Engineer: The target is a thioesterase superfamily protein from Acidocella: MQLSDFPLKSHDKIRYSDVDRQGHVNNAVFVTYLETARTDLLEQIVPGFWDSAYGIVAARLELDYRAELFWPGIVETGTALASIGRTSMVIEQAMFQEGRLVAQAKTVLVLIDAKTHKPVPVPDDLRAKLMAFVRPSA

The starting design is a 79-residue minibinder: DDDDDDELEFHFGDFRIRLYVRHPPNSPPGEFTLALEVEPLSPDIDAEEYAAAWQIAVEMMAVFRKEFRKKLQRELEAQ

Here is the predicted structure of the unmutated complex.
Amino acid sequence: MQLSDFPLKSHDKIRYSDVDRQGHVNNAVFVTYLETARTDLLEQIVPGFWDSAYGIVAARLELDYRAELFWPGIVETGTALASIGRTSMVIEQAMFQEGRLVAQAKTVLVLIDAKTHKPVPVPDDLRAKLMAFVRPSA
Amino acid sequence: DDDDDDELEFHFGDFRIRLYVRHPPNSPPGEFTLALEVEPLSPDIDAEEYAAAWQIAVEMMAVFRKEFRKKLQRELEAQ
Repeated sequence: MQLSDFPLKSHDKIRYSDVDRQGHVNNAVFVTYLETARTDLLEQIVPGFWDSAYGIVAARLELDYRAELFWPGIVETGTALASIGRTSMVIEQAMFQEGRLVAQAKTVLVLIDAKTHKPVPVPDDLRAKLMAFVRPSA
Repeated sequence: DDDDDDELEFHFGDFRIRLYVRHPPNSPPGEFTLALEVEPLSPDIDAEEYAAAWQIAVEMMAVFRKEFRKKLQRELEAQ
């Protein structure tokens, strides 16, 4: 598995405050890096999405920790959609540091009405834009 | 036997949070996936409360991972 296997790529700078005394990034912070990457995906695909009538909540995360992430440096994240359901999207992500795989993740996101917070169907125009980034899990 | 034998479930406000280990079929004994679920228990969800519940779940997942790794290491050393 390599960063080049993903249709969308992003990076984040590792902060000194993210590390423990051994210089390893706190494992909870991996989720923050993953979230930044997928919010960047949505903003790139649908500029202004975050000011829309929609919101997104994460309902499920499956996370494989493969190696430690070290300060100083950057983390590079590959992102793809695995599938788009009626109200949900499955996102697959992998995190790398200097080519080394540090984590893999699968996240279930649910599209919601921003006011009521109830799940809503993915609109056809949004679905069409997202389909360009679907990479089926095999 | 139970394929997901380590699990933690608790509530935070109006949310049920579950943390558990998955072993994909045919996985080597030392490999596992952590799973995290946050489920609202009320139709009237404050977005800030959801964000707080998710953050709590993430922090607990890091603790849960550490404890599970200790358990796994002890089991490997006993073989």

How does it sit?

Analyst: All structures and outcomes here are computed predictions, not measurements. The binder's third strand pairs with a target strand, with L34, L36 and V38 making backbone hydrogen bonds to target L63, L61 and A59. Binder Y20, R22, T33 and E37 meet the target's charged R60, E62 and D64. The binder's helix covers a largely nonpolar patch including target A28, V31, V57 and L61.

Engineer: Briefly: E31L and binding?

Analyst: No predicted effect. Glutamate and leucine at this binder loop position both just graze target R66, so there is probably little to lose.

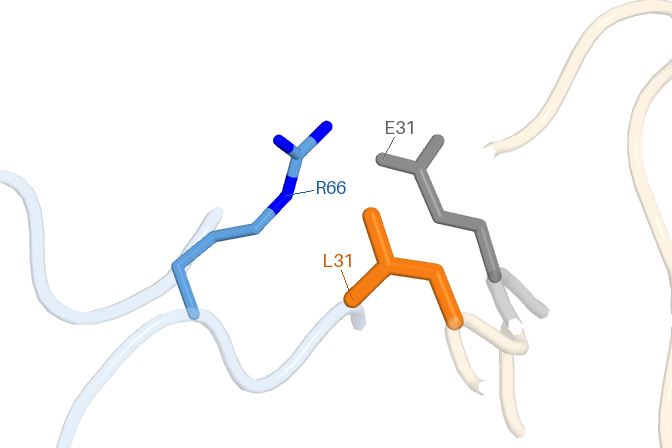
E31L beside target R66, with the old side chain gray, the new one orange and target residues blue. These views use one predicted model apiece and draw its polar contacts as dashes; some don't hold up in repeat predictions, and the text doesn't count them.

Engineer: Is E31N+E37H something I'd regret ordering?

Analyst: Probably; predicted binding gets worse. Binder N31 drifts from target R66. On the pairing strand, E37 forms a salt bridge with target R60, whereas histidine only brushes A59 and R60. The lost charge pair is the likelier cause, though the mutations come together.

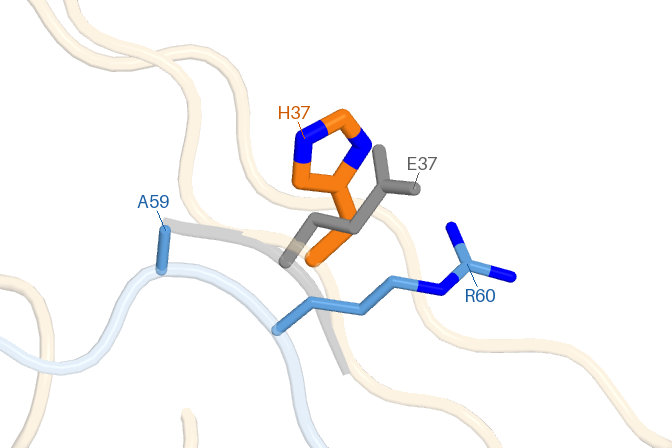
E37H with target A59 and R60.

Engineer: Say what W54L+R65M does to the interaction.

Analyst: It loosens the modelled interaction. In the binder's helix, W54 lies across target A58 through L61, while R65 hydrogen-bonds to target N27 and rests against Y65. Neither replacement keeps a stable contact. Binder V58 and M61 also lose contacts, although E31 and F32 gain some. The smaller leucine and nonpolar methionine could each contribute.

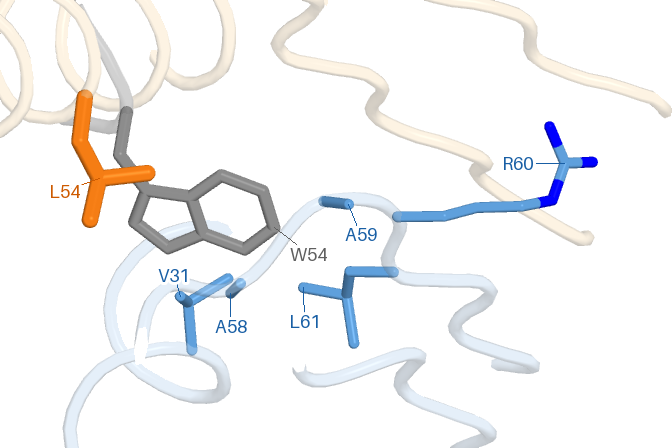
W54L with target V31 and A58 through L61.

Engineer: Could Y50I+V58W boost affinity?

Analyst: No, predicted binding falls sharply. In the parent sequence, helix residue Y50 touches target V57, and V58 fits against target A28 and V31. The mutant cannot be placed reliably, so its contacts are unknown. Tryptophan may crowd the valine's space, but Y50I could also be responsible.

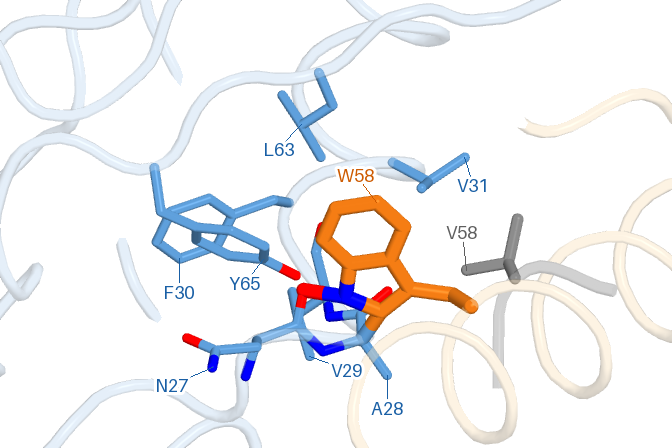
V58W near target A28, V31, L63 and Y65.

Engineer: Would W54F strengthen the grip?

Analyst: No, the predicted grip weakens. Phenylalanine keeps target A58 and L61 but misses A59 and R60, and binder M61 loses target L61. An aromatic ring alone seems insufficient here.

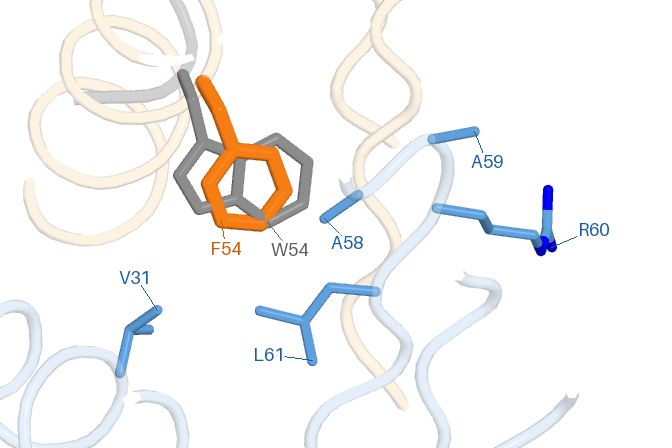
W54F with target V31 and A58 through L61.

Engineer: Briefly: L36V and binding?

Analyst: It impairs predicted binding. The strand keeps its backbone hydrogen bond to target L61, but the shorter side chain no longer nestles against that residue. Binder M61 shifts from target L61 to V31, and binder W54 gains a hydrogen bond to the target A58 backbone. These apparently don't replace leucine's reach.

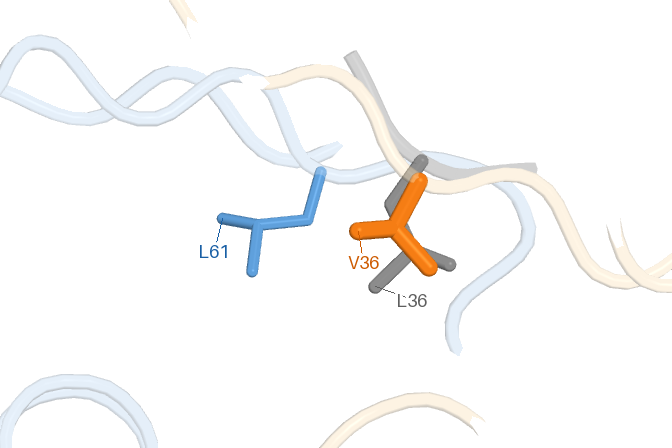
L36V beside target L61.

Engineer: Would I regret ordering A62S?

Analyst: Not really; predicted binding is unchanged. This helix position swaps nonpolar contact with target A28 for a hydrogen bond to target N27, while binder R65 loses its own bond to N27. It looks like an even trade.

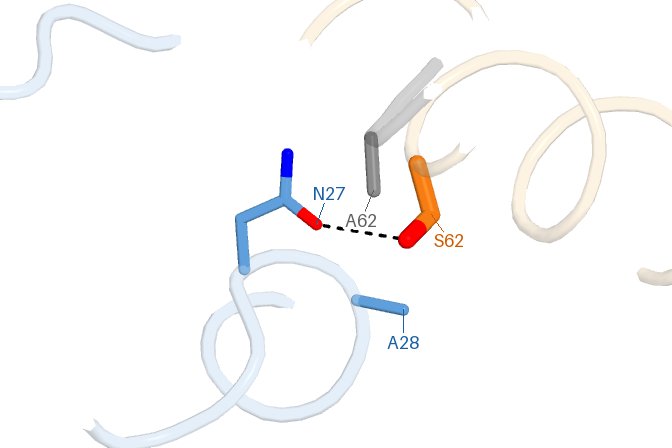
A62S with target N27 and A28.

Engineer: Say what L34I+R65K does to the interaction.

Analyst: It loosens the modelled interaction greatly. Binder L34 and R65 both lean on target Y65 in the parent sequence, besides bonding to target L63 and N27, respectively. The mutant has no dependable placement. Isoleucine's earlier branching or lysine's shorter reach might disturb this corner, but I can't separate them.

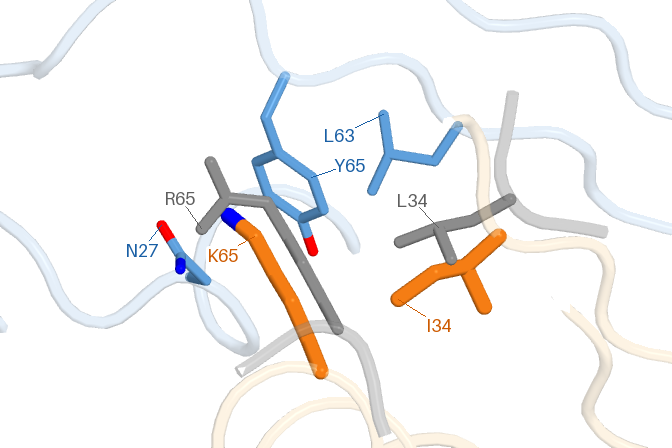
L34I+R65K with target N27, L63 and Y65.

Engineer: Could A35V boost affinity?

Analyst: Yes, it likely boosts binding. Alanine on the pairing strand only skims target R60 through E62, whereas valine settles against R60 and E62. Valine suits strands and plausibly fills space along those long side chains. Binder Y50 gains contact with target A58, though binder L36 loses side-chain contact with target L61. This becomes the parent sequence.

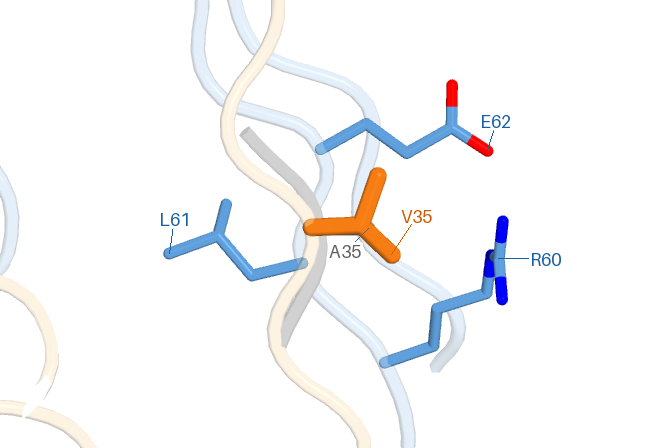
A35V with target R60, L61 and E62.

Engineer: Would E31Q strengthen the grip?

Analyst: No, predicted binding stays roughly where it is. Binder E31 now forms a salt bridge with target R66, which neutral glutamine reduces to simple contact. Binder I45 and Y50 also lose their links to target H117 and A58. This loop's salt bridge seems dispensable.

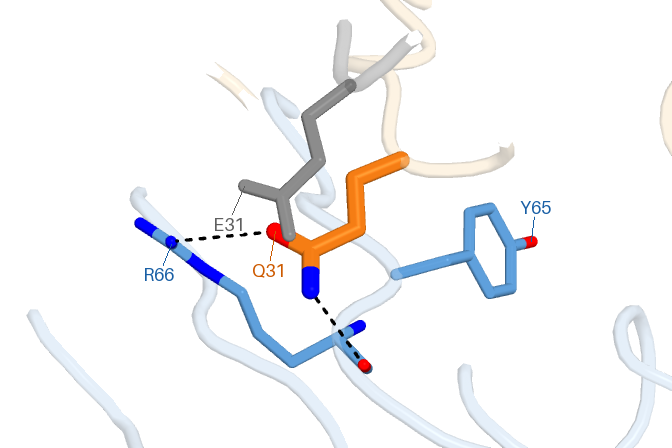
E31Q with target Y65 and R66.

Engineer: Briefly: W54Y and binding?

Analyst: No predicted effect. Of tryptophan's contacts with target A58 through L61, tyrosine retains only A58, and binder Y50 loses its hold on that residue. The contacts don't explain why tyrosine is tolerated when phenylalanine isn't; the parent sequences also differ.

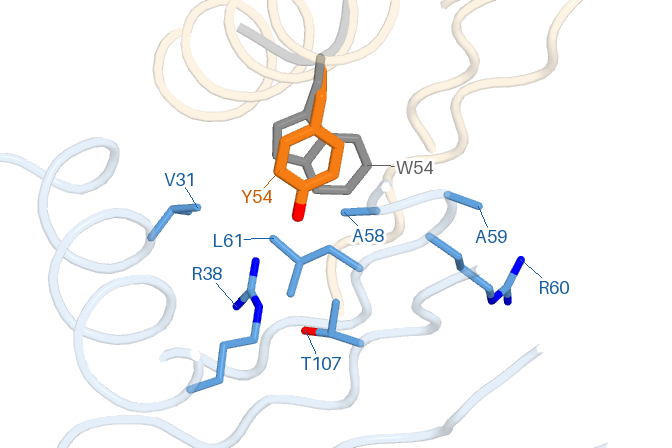
W54Y with target V31, R38 and A58 through L61.

Engineer: Would I regret ordering L34F+D46T?

Analyst: No, it improves predicted binding. On the binder's strand, F34 keeps leucine's backbone bond to target L63 and its contact with target Y65. In the binder's loop, T46 rests against target H117, which aspartate hardly reaches. Binder E31 gains contact with target R66, while binder I45 and Y50 lose their links to target H117 and A58. Aromatic contact with Y65 or a closer fit at H117 could explain the gain. Both mutations join the parent sequence.

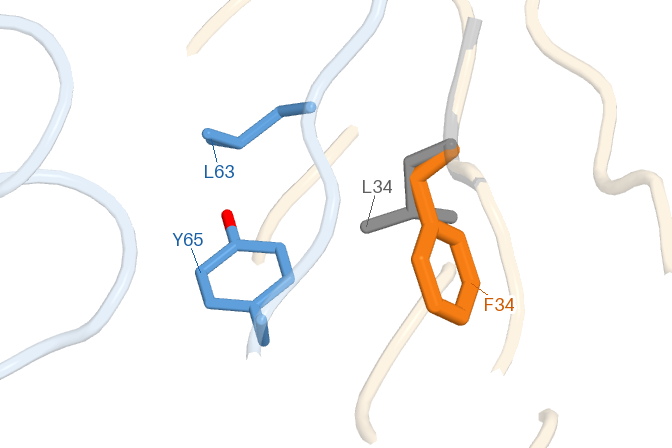
L34F with target L63 and Y65.

Engineer: Say what E31D does to the interaction.

Analyst: Nothing notable; the modelled interaction holds. The shorter aspartate keeps the salt bridge to target R66 but lies less closely against it, and binder P43 loses a backbone hydrogen bond to target K118. Position 31 again looks permissive.

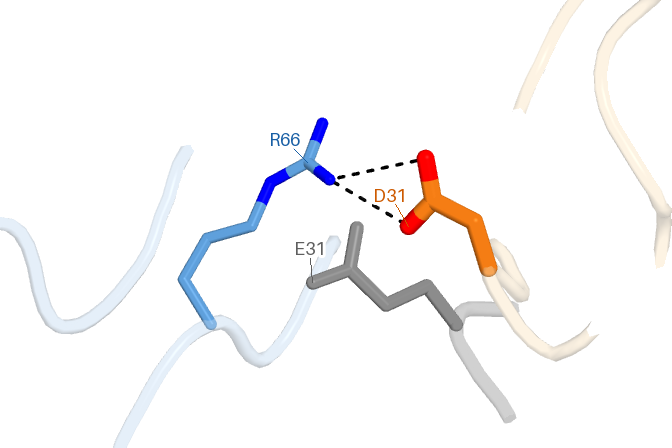
E31D beside target R66.

Engineer: Could Y50H boost affinity?

Analyst: Yes, it likely boosts binding. Histidine preserves this helix position's contact with target V57 and adds a hydrogen bond to the target A58 backbone. Tyrosine makes that bond in the previous parent sequence but not the current one, so the smaller ring may be better placed for it. Y50H is carried forward.

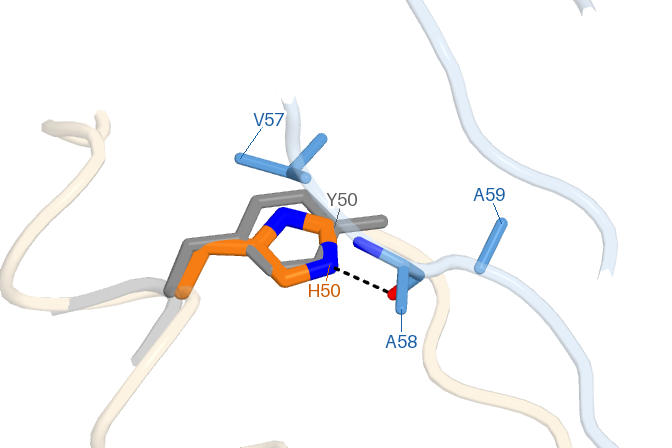
Y50H with target V57, A58 and A59.

Engineer: Would T33A strengthen the grip?

Analyst: No, predicted binding stays about level. Alanine on the pairing strand still touches target E62 and D64 but lacks threonine's hydrogen bond to D64. Binder R22 gains contact with target E62, and binder E31 loses its salt bridge to target R66. The hydroxyl appears optional.

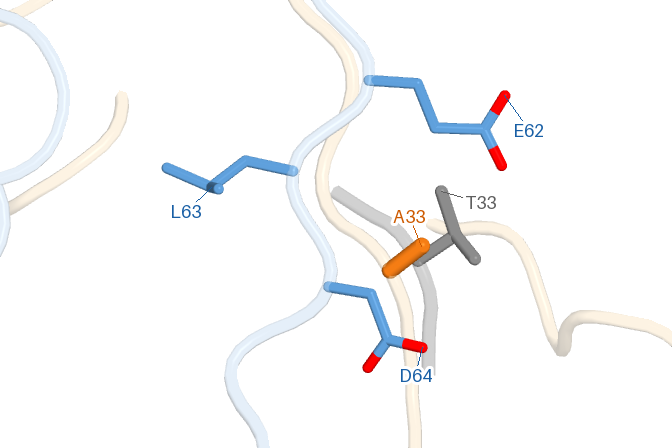
T33A with target E62, L63 and D64.

Engineer: Briefly: P24K and binding?

Analyst: No predicted effect. Proline in this binder loop has no lasting target contact. Lysine reaches target D64 and forms a salt bridge, but also approaches the positive target R66, so attraction and repulsion may cancel.

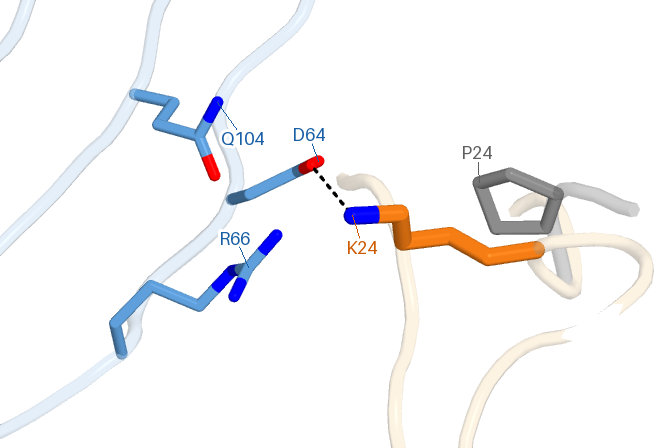
P24K with target D64, R66 and Q104.

Engineer: Which design comes out best?

Analyst: The one carrying L34F+A35V+D46T+Y50H: DDDDDDELEFHFGDFRIRLYVRHPPNSPPGEFTFVLEVEPLSPDITAEEHAAAWQIAVEMMAVFRKEFRKKLQRELEAQ

Its predicted binding is far better than the starting design's, and its interface is modelled with confidence.

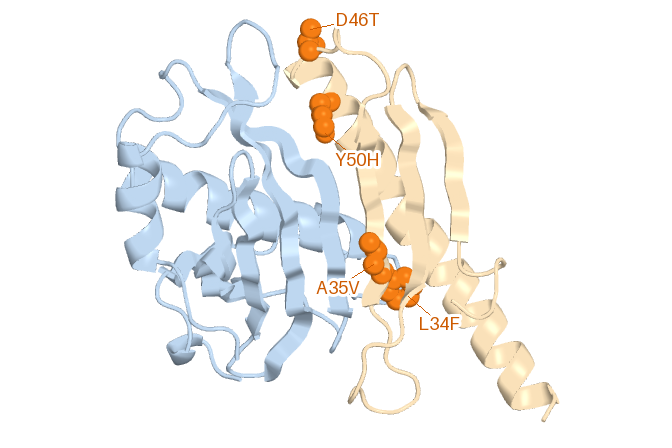
The final complex, with the target pale blue, the binder pale orange and side chains that differ from the start as orange spheres.

Engineer: So what does this target want from a binder?

Analyst: The predictions favor a strand paired with target A59 through L63, carrying valine at binder position 35 against target R60 and E62, leucine at 36 reaching target L61, and probably glutamate at 37 for target R60. They also favor F34 by target Y65 together with T46 by target H117.

On the binder's helix, they favor histidine at 50 for the target A58 backbone and tryptophan at 54, which in the final design also hydrogen-bonds to target E35; tyrosine is tolerated there. Binder V58 and R65 are worth keeping, though neither is changed alone.

They disfavor W54F, L36V, E31N+E37H and W54L+R65M, and especially Y50I+V58W and L34I+R65K. Binder positions 24, 31, 33 and 62 accept the single mutations tried, and adding or removing polar contacts there makes little predicted difference.